Side-chain swaps in a nanobody directed at a Chloroflexota nucleotidyltransferase domain

The starting design is a nanobody that meets its target, a nucleotidyltransferase domain-containing protein from a Chloroflexota bacterium, with both its CDR loops and its framework. All effects described here are judged at the interface of computed structures, and none is measured.

Target sequence: MGTRPGFVTEQIERFVARLRRELEVEQVILFGSYAYGRPHRWSDMDVVVLSPTFAGLDRIARLEWLERIAWEAATHAIEPIGLTPEEYTQASPLSLLGEVREKGIVVYDARHPERSPALALREGRVAYREREADDADGAGTDP

Starting design: DVQLQASGGGSVQAGGSLRLSCVASQNISSILSMGWYRQVPGSQRERVALIANTYINYAGSVEGRFTISRDNAKNSIYLQMNNLKPEDSAVYYCRASLGNGYWGQGTQVTVSS

Modelled complex:
Amino acid sequence: MGTRPGFVTEQIERFVARLRRELEVEQVILFGSYAYGRPHRWSDMDVVVLSPTFAGLDRIARLEWLERIAWEAATHAIEPIGLTPEEYTQASPLSLLGEVREKGIVVYDARHPERSPALALREGRVAYREREADDADGAGTDP
Amino acid sequence: DVQLQASGGGSVQAGGSLRLSCVASQNISSILSMGWYRQVPGSQRERVALIANTYINYAGSVEGRFTISRDNAKNSIYLQMNNLKPEDSAVYYCRASLGNGYWGQGTQVTVSS
């Protein structure tokens, strides 16, 4: 892989720390190639930021705010989407956000602020690989 | 998907100027932010400049020397690079965000002392 070990968790940690200075962060959820795909050196880390602070702001204002935070945190690899918790809960299961709810990895949760993104990411990726092995119908090559 | 094509790189002596261009495959008025990054072989890409509807940001090392600008009619952003230094030598990449991030191919900038 073209990135150093720990790169993903460092990016997430910087971003979350900066976010918490400016808004009430309920969750940050990683999705896309770094969560359940095969990232390459050009892949961005797709994240959903859940915050009640976004209420009353349109989508463009939220994204510009989050992009500024990502820039200030020196985290150029993160591609954020800002939602209220209500919007996230009400999203169609057939939409991108439905996929995020099903397959995304919660890398920050305000109810457990001490839990590291590194642990959350490792546990989420183990669960994903186990689902992939089951879907392969036991056709693996090794016992 | 957004395709981005960066151009305008080349060789120049220290103190010189270059202007990079990046053309997007779709209307950039719907693109939330665009920017320039650069990479020296063996290093991580680093931020250079970012332009959005409500703000412009620069890396400290280029502030005052580089200017990012946007032309919606040409679906393009530009990077005017003045007073170039050898440490500005790198491959420069254009990036656009629509919620997802898209990267262009690089254009080489080489500044000789």

Numbering is sequential along each chain and follows no antibody scheme. CDR1 and CDR2 lie along a helical stretch of the target, with binder L32 against target I60 and L63, and binder N53, T54 and Y55 hydrogen-bonded to target E64. Binder R47, L50 and N57 gather around target W71. In CDR3, R95 forms salt bridges with target D44 and E79, while framework R45, Y93 and W103 surround W42 in a target loop. Each trial alters the best design so far, called the parent.

In trial 1, the CDR2 swap Y55->W is predicted to be neutral. The tyrosine lies against target E64 and R68 and hydrogen-bonds to the E64 backbone. The tryptophan gives up that bond and rests on E67 and R68, while binder S97 loses its bond to target E79. Gains and losses appear to cancel, and the parent stays.

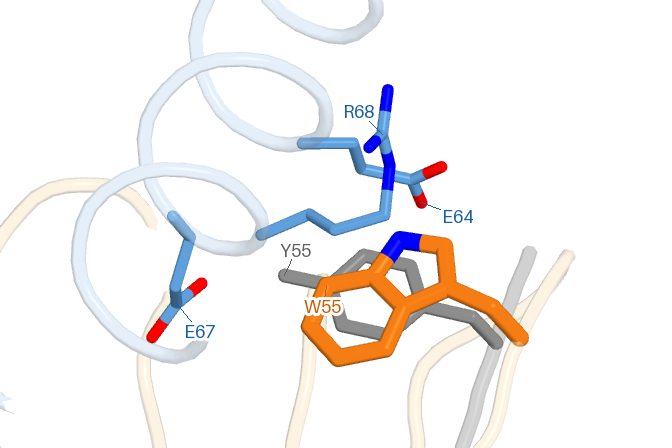
Y55->W beside target E64, E67 and R68, with the old side chain gray, the new one orange and target residues blue. Here and below, any dashes link polar atoms that lie close in one sampled model; the text goes by what most predictions agree on, which may be fewer bonds.

Trial 2 makes R95->T, and the variant is a poorer predicted binder. It cannot be placed reliably on the target. A short, uncharged threonine is unlikely to replace the arginine's salt bridges to target D44 and E79.

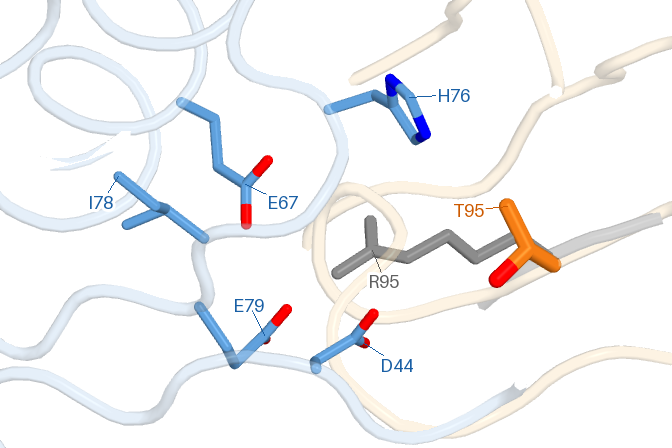
R95->T laid onto the parent's pose, near target D44, E67, H76, I78 and E79.

Y55->L, in trial 3, is predicted to be harmful. The model settles on no dependable arrangement. Leucine offers neither a flat ring to lay against target R68 nor a side-chain donor for the E64 backbone, and either lack may matter.

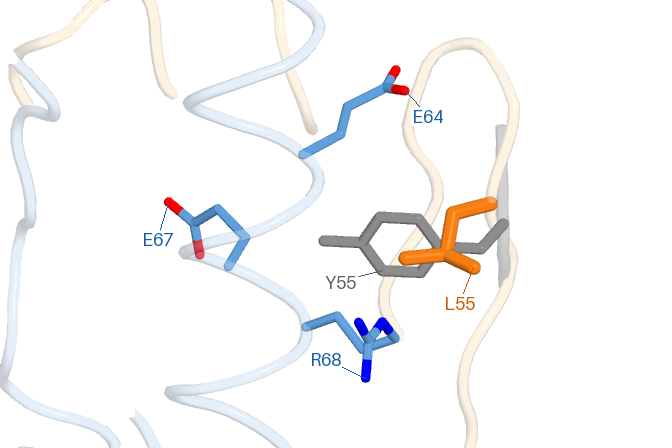
Y55->L with target E64, E67 and R68.

Trial 4 combines L50->G and N57->V in CDR2, and the modelled interface improves. Glycine all but withdraws from target W71, while valine keeps the asparagine's contact with it. Binder Y37 moves from target H76 to W71 and A77, and binder Y55 loses its backbone bond to E64. Binder R47 leaves H76 and comes near the like charge of target R14. Removing the leucine may make room for W71 against a less polar surface, but neither swap is tested alone. Both are carried forward.

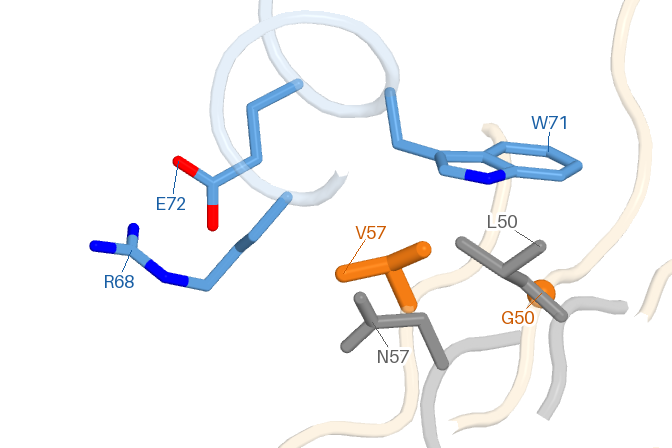
L50->G and N57->V with target R68, W71 and E72.

Trial 5 applies Y55->W to this parent, and the result is a far better predicted binder. The tyrosine here touches target R68 and W71. The tryptophan keeps both, adds E67 and hydrogen-bonds to the E64 backbone. Binder N53 also bonds to E64 through its backbone, and binder R47 moves clear of target R14. Since the same swap is neutral in trial 1, its value evidently depends on the changes at 50 and 57, which may let the larger ring seat properly. W55 joins the parent.

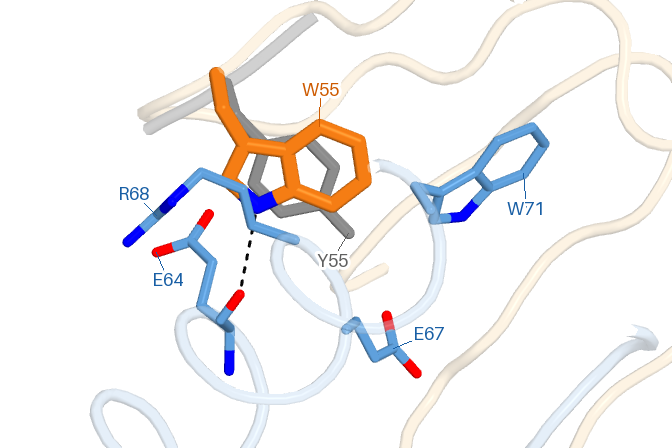
Y55->W with target E64, E67, R68 and W71.

With G99->K in CDR3, trial 6 comes out far behind in the prediction. The glycine only grazes target E79, and the lysine variant has no reliable placement. Despite the nearby acid, the loop may need glycine's flexibility or small size, though the contacts do not settle this.

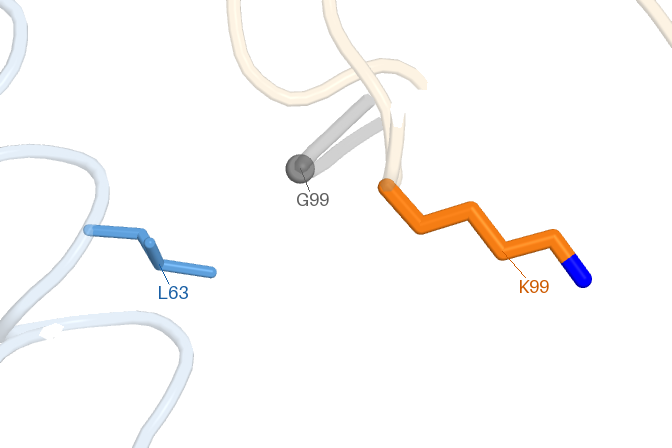
G99->K laid onto the parent's pose, near target L63.

R95->V, in trial 7, is predicted to be strongly deleterious. Valine touches target W71 but gives up the salt bridges to D44 and E79 and a contact with A77. The framework also loses contacts with target R41, W42 and A77. Binder L98 and N100 now reach target E67 and D44 respectively, which apparently cannot make up for the missing charge.

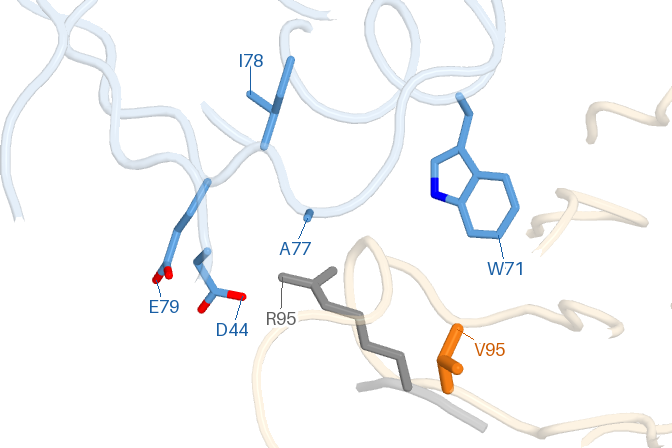
R95->V with target D44, W71, A77, I78 and E79.

In trial 8, S97->T makes the modelled interface deteriorate sharply. The serine hydrogen-bonds to target E67, whereas the threonine bonds to and rests against E64, with the nanobody docked differently. The added methyl group may not fit the original arrangement.

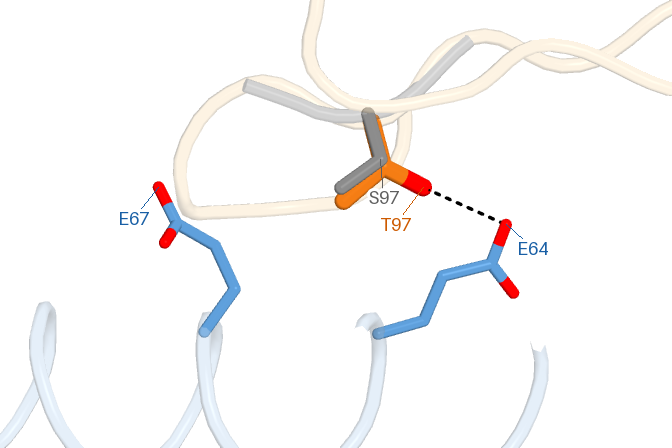
S97->T with target E64 and E67, the parent laid onto the variant's pose.

Trial 9, R95->N, yields a much poorer predicted binder. Asparagine makes no consistent target contact, and binder Y37, R47 and N53 lose contacts with target A77, T75 and E64 respectively. Taken with threonine and valine, this suggests that the acidic pair D44 and E79 needs a long, positively charged partner, and that polarity alone is not enough.

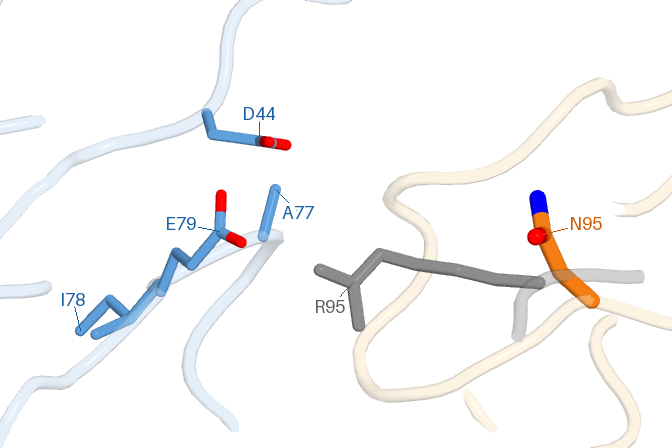
R95->N with target D44, A77, I78 and E79.

Trial 10 pairs A52->E with N100->D and is predicted to be very harmful. In the parent, these positions just brush target E64 and E79 respectively, and the variant's position is uncertain. Each swap puts an acid near an acid, so repulsion is plausible, but their shares cannot be separated.

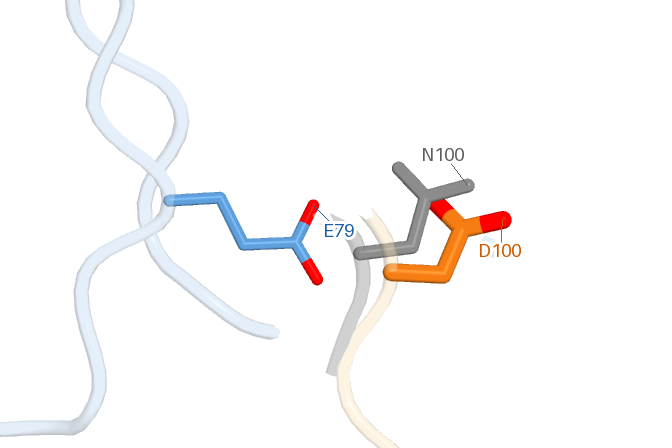
N100->D laid onto the parent's pose, near target E79.

The CDR1 swap L32->I, in trial 11, comes out ahead in the prediction. Isoleucine keeps the leucine's contacts with target I60 and L63 and extends to E64 and E67. Branching nearer the backbone seems to fit this helical surface more fully while preserving the hydrophobic contact. I32 is carried forward.

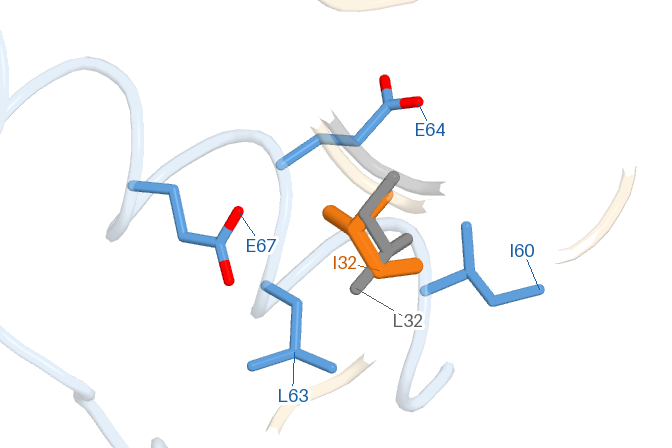
L32->I with target I60, L63, E64 and E67.

In trial 12, W55->A together with G99->L gives a far poorer predicted binder. No trustworthy pose emerges. Alanine removes the ring that spans target E67, R68 and W71 and bonds to the E64 backbone. Leucine adds bulk where glycine skims target R59, L63, E67 and E79. Either could be responsible.

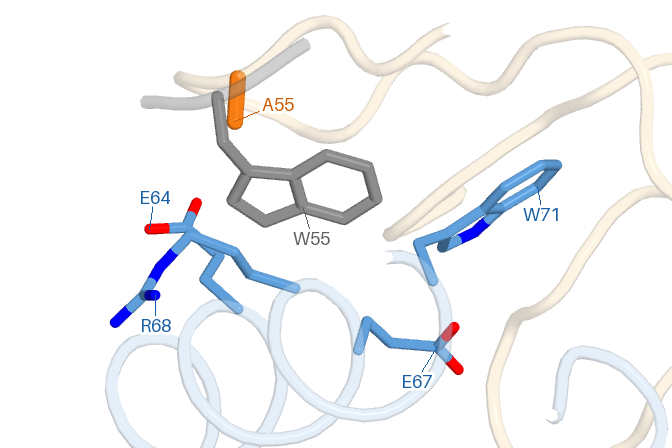
W55->A with target E64, E67, R68 and W71.

N53->Q, in trial 13, is predicted to be harmless, though no real gain. The asparagine now has only marginal contact with target E64. In the variant, the backbones of binder Q53 and T54 both bond to it, and binder R45 is no longer near the like charge of target R41. These shifts do not explain the level result, and the parent keeps N53.

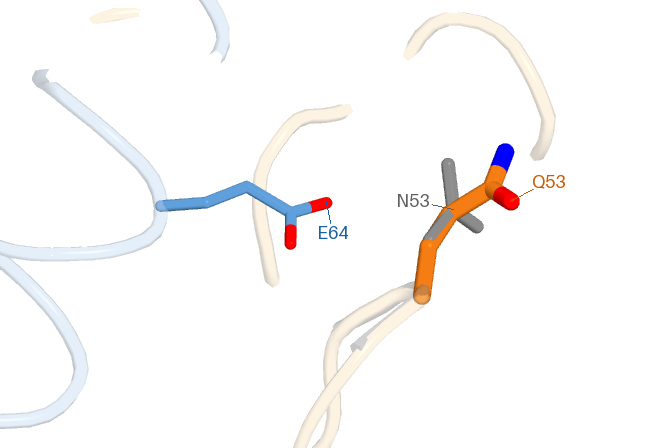
N53->Q with target E64.

Under L98->R, in trial 14, the modelled interface deteriorates greatly. The leucine's backbone hydrogen-bonds to target R59, but the variant docks differently and its arginine scarcely reaches target W71. A positive charge beside R59 may disfavor the original arrangement.

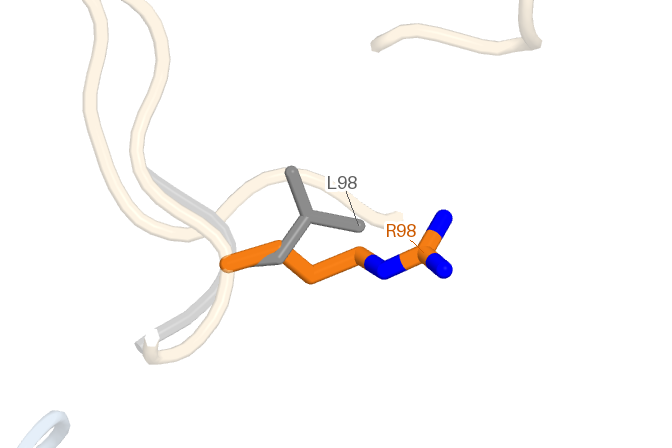
L98->R with the parent laid onto the variant's pose and no target residue close enough to draw.

Trial 15 makes the reversion W55->Y, which is predicted to be strongly deleterious. Tyrosine touches target E64 and R68 but loses E67, W71 and the bond to the E64 backbone, and binder I32 also slips off E67. This mirrors trial 5 and suggests that the smaller ring cannot span the site in this setting.

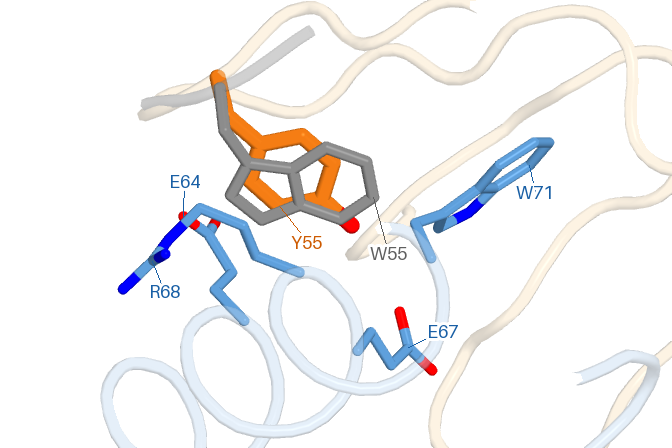
W55->Y with target E64, E67, R68 and W71.

G50->P with T54->S, in trial 16, comes out well behind in the prediction. The variant's placement is unresolved. Proline restricts the backbone at the edge of target W71, while serine retains the kind of hydroxyl that bonds to target E64 but lacks threonine's methyl. Proline seems the harsher change, although its effect is not isolated.

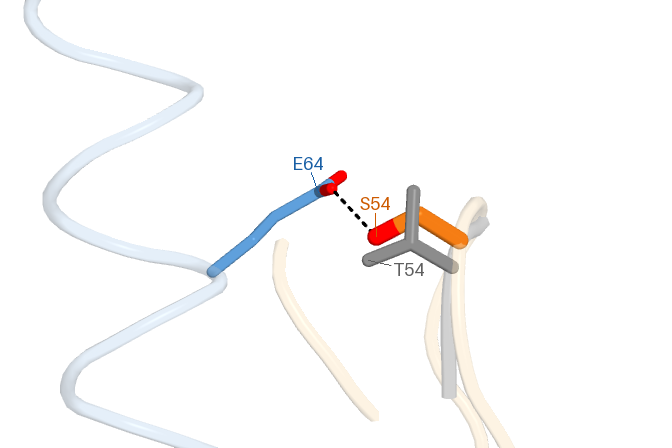
T54->S with target E64.

Trial 17 joins S33->G to W55->P and is predicted to be severely harmful. The model finds no convincing fit. Glycine removes the hydroxyl that bonds to target E67, and proline removes the ring lying across E67, R68 and W71 along with its bond to the E64 backbone. The loss cannot be assigned to either alone.

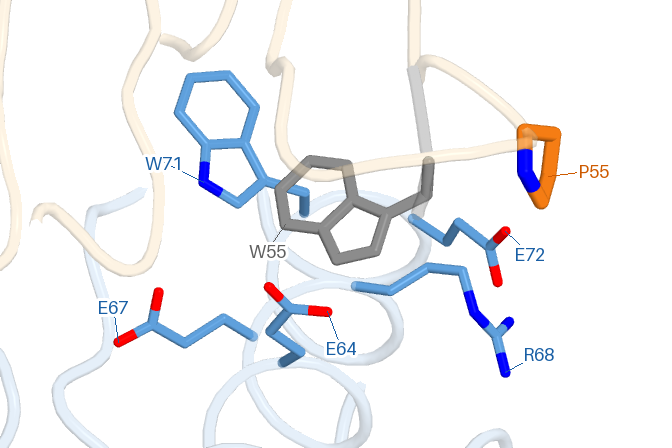
W55->P laid onto the parent's pose, near target E64, E67, R68, W71 and E72.

The best design overall is that of trial 11, which carries L32->I, L50->G, Y55->W and N57->V. It is a far better predicted binder than the starting design, and its interface is modelled with confidence.

Final design: DVQLQASGGGSVQAGGSLRLSCVASQNISSIISMGWYRQVPGSQRERVAGIANTWIVYAGSVEGRFTISRDNAKNSIYLQMNNLKPEDSAVYYCRASLGNGYWGQGTQVTVSS

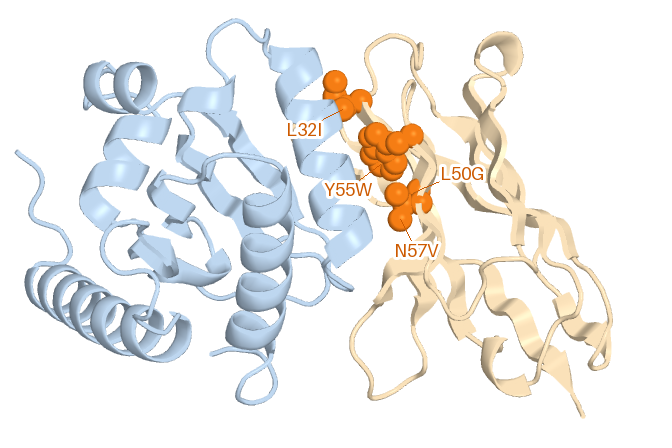
The whole final complex, with the target pale blue, the binder pale orange and side chains that differ from the start as orange spheres.

Against this target, the predictions favor arginine at binder position 95 to bridge target D44 and E79, and tryptophan at 55 to span target E67, R68 and W71 while bonding to the E64 backbone. The tryptophan's advantage appears once binder G50 and V57 are in place beside target W71. At 32 they favor the branched, hydrophobic isoleucine against target I60 and L63. The modelled interface also uses small hydroxyl side chains, with binder S33 and S97 bonding to target E67 and binder T54 to E64. The framework, left unvaried, contributes Y37 and R47 at target W71, and R45, Y93 and W103 at target W42.

Binder position 53 tolerates either asparagine or glutamine. The predictions disfavor short, uncharged residues at 95, smaller ones at 55, threonine at 97, arginine at 98 and lysine at 99. With less certainty, because they appear only in paired swaps, they also disfavor acids near target E64 and E79 and prolines in CDR2.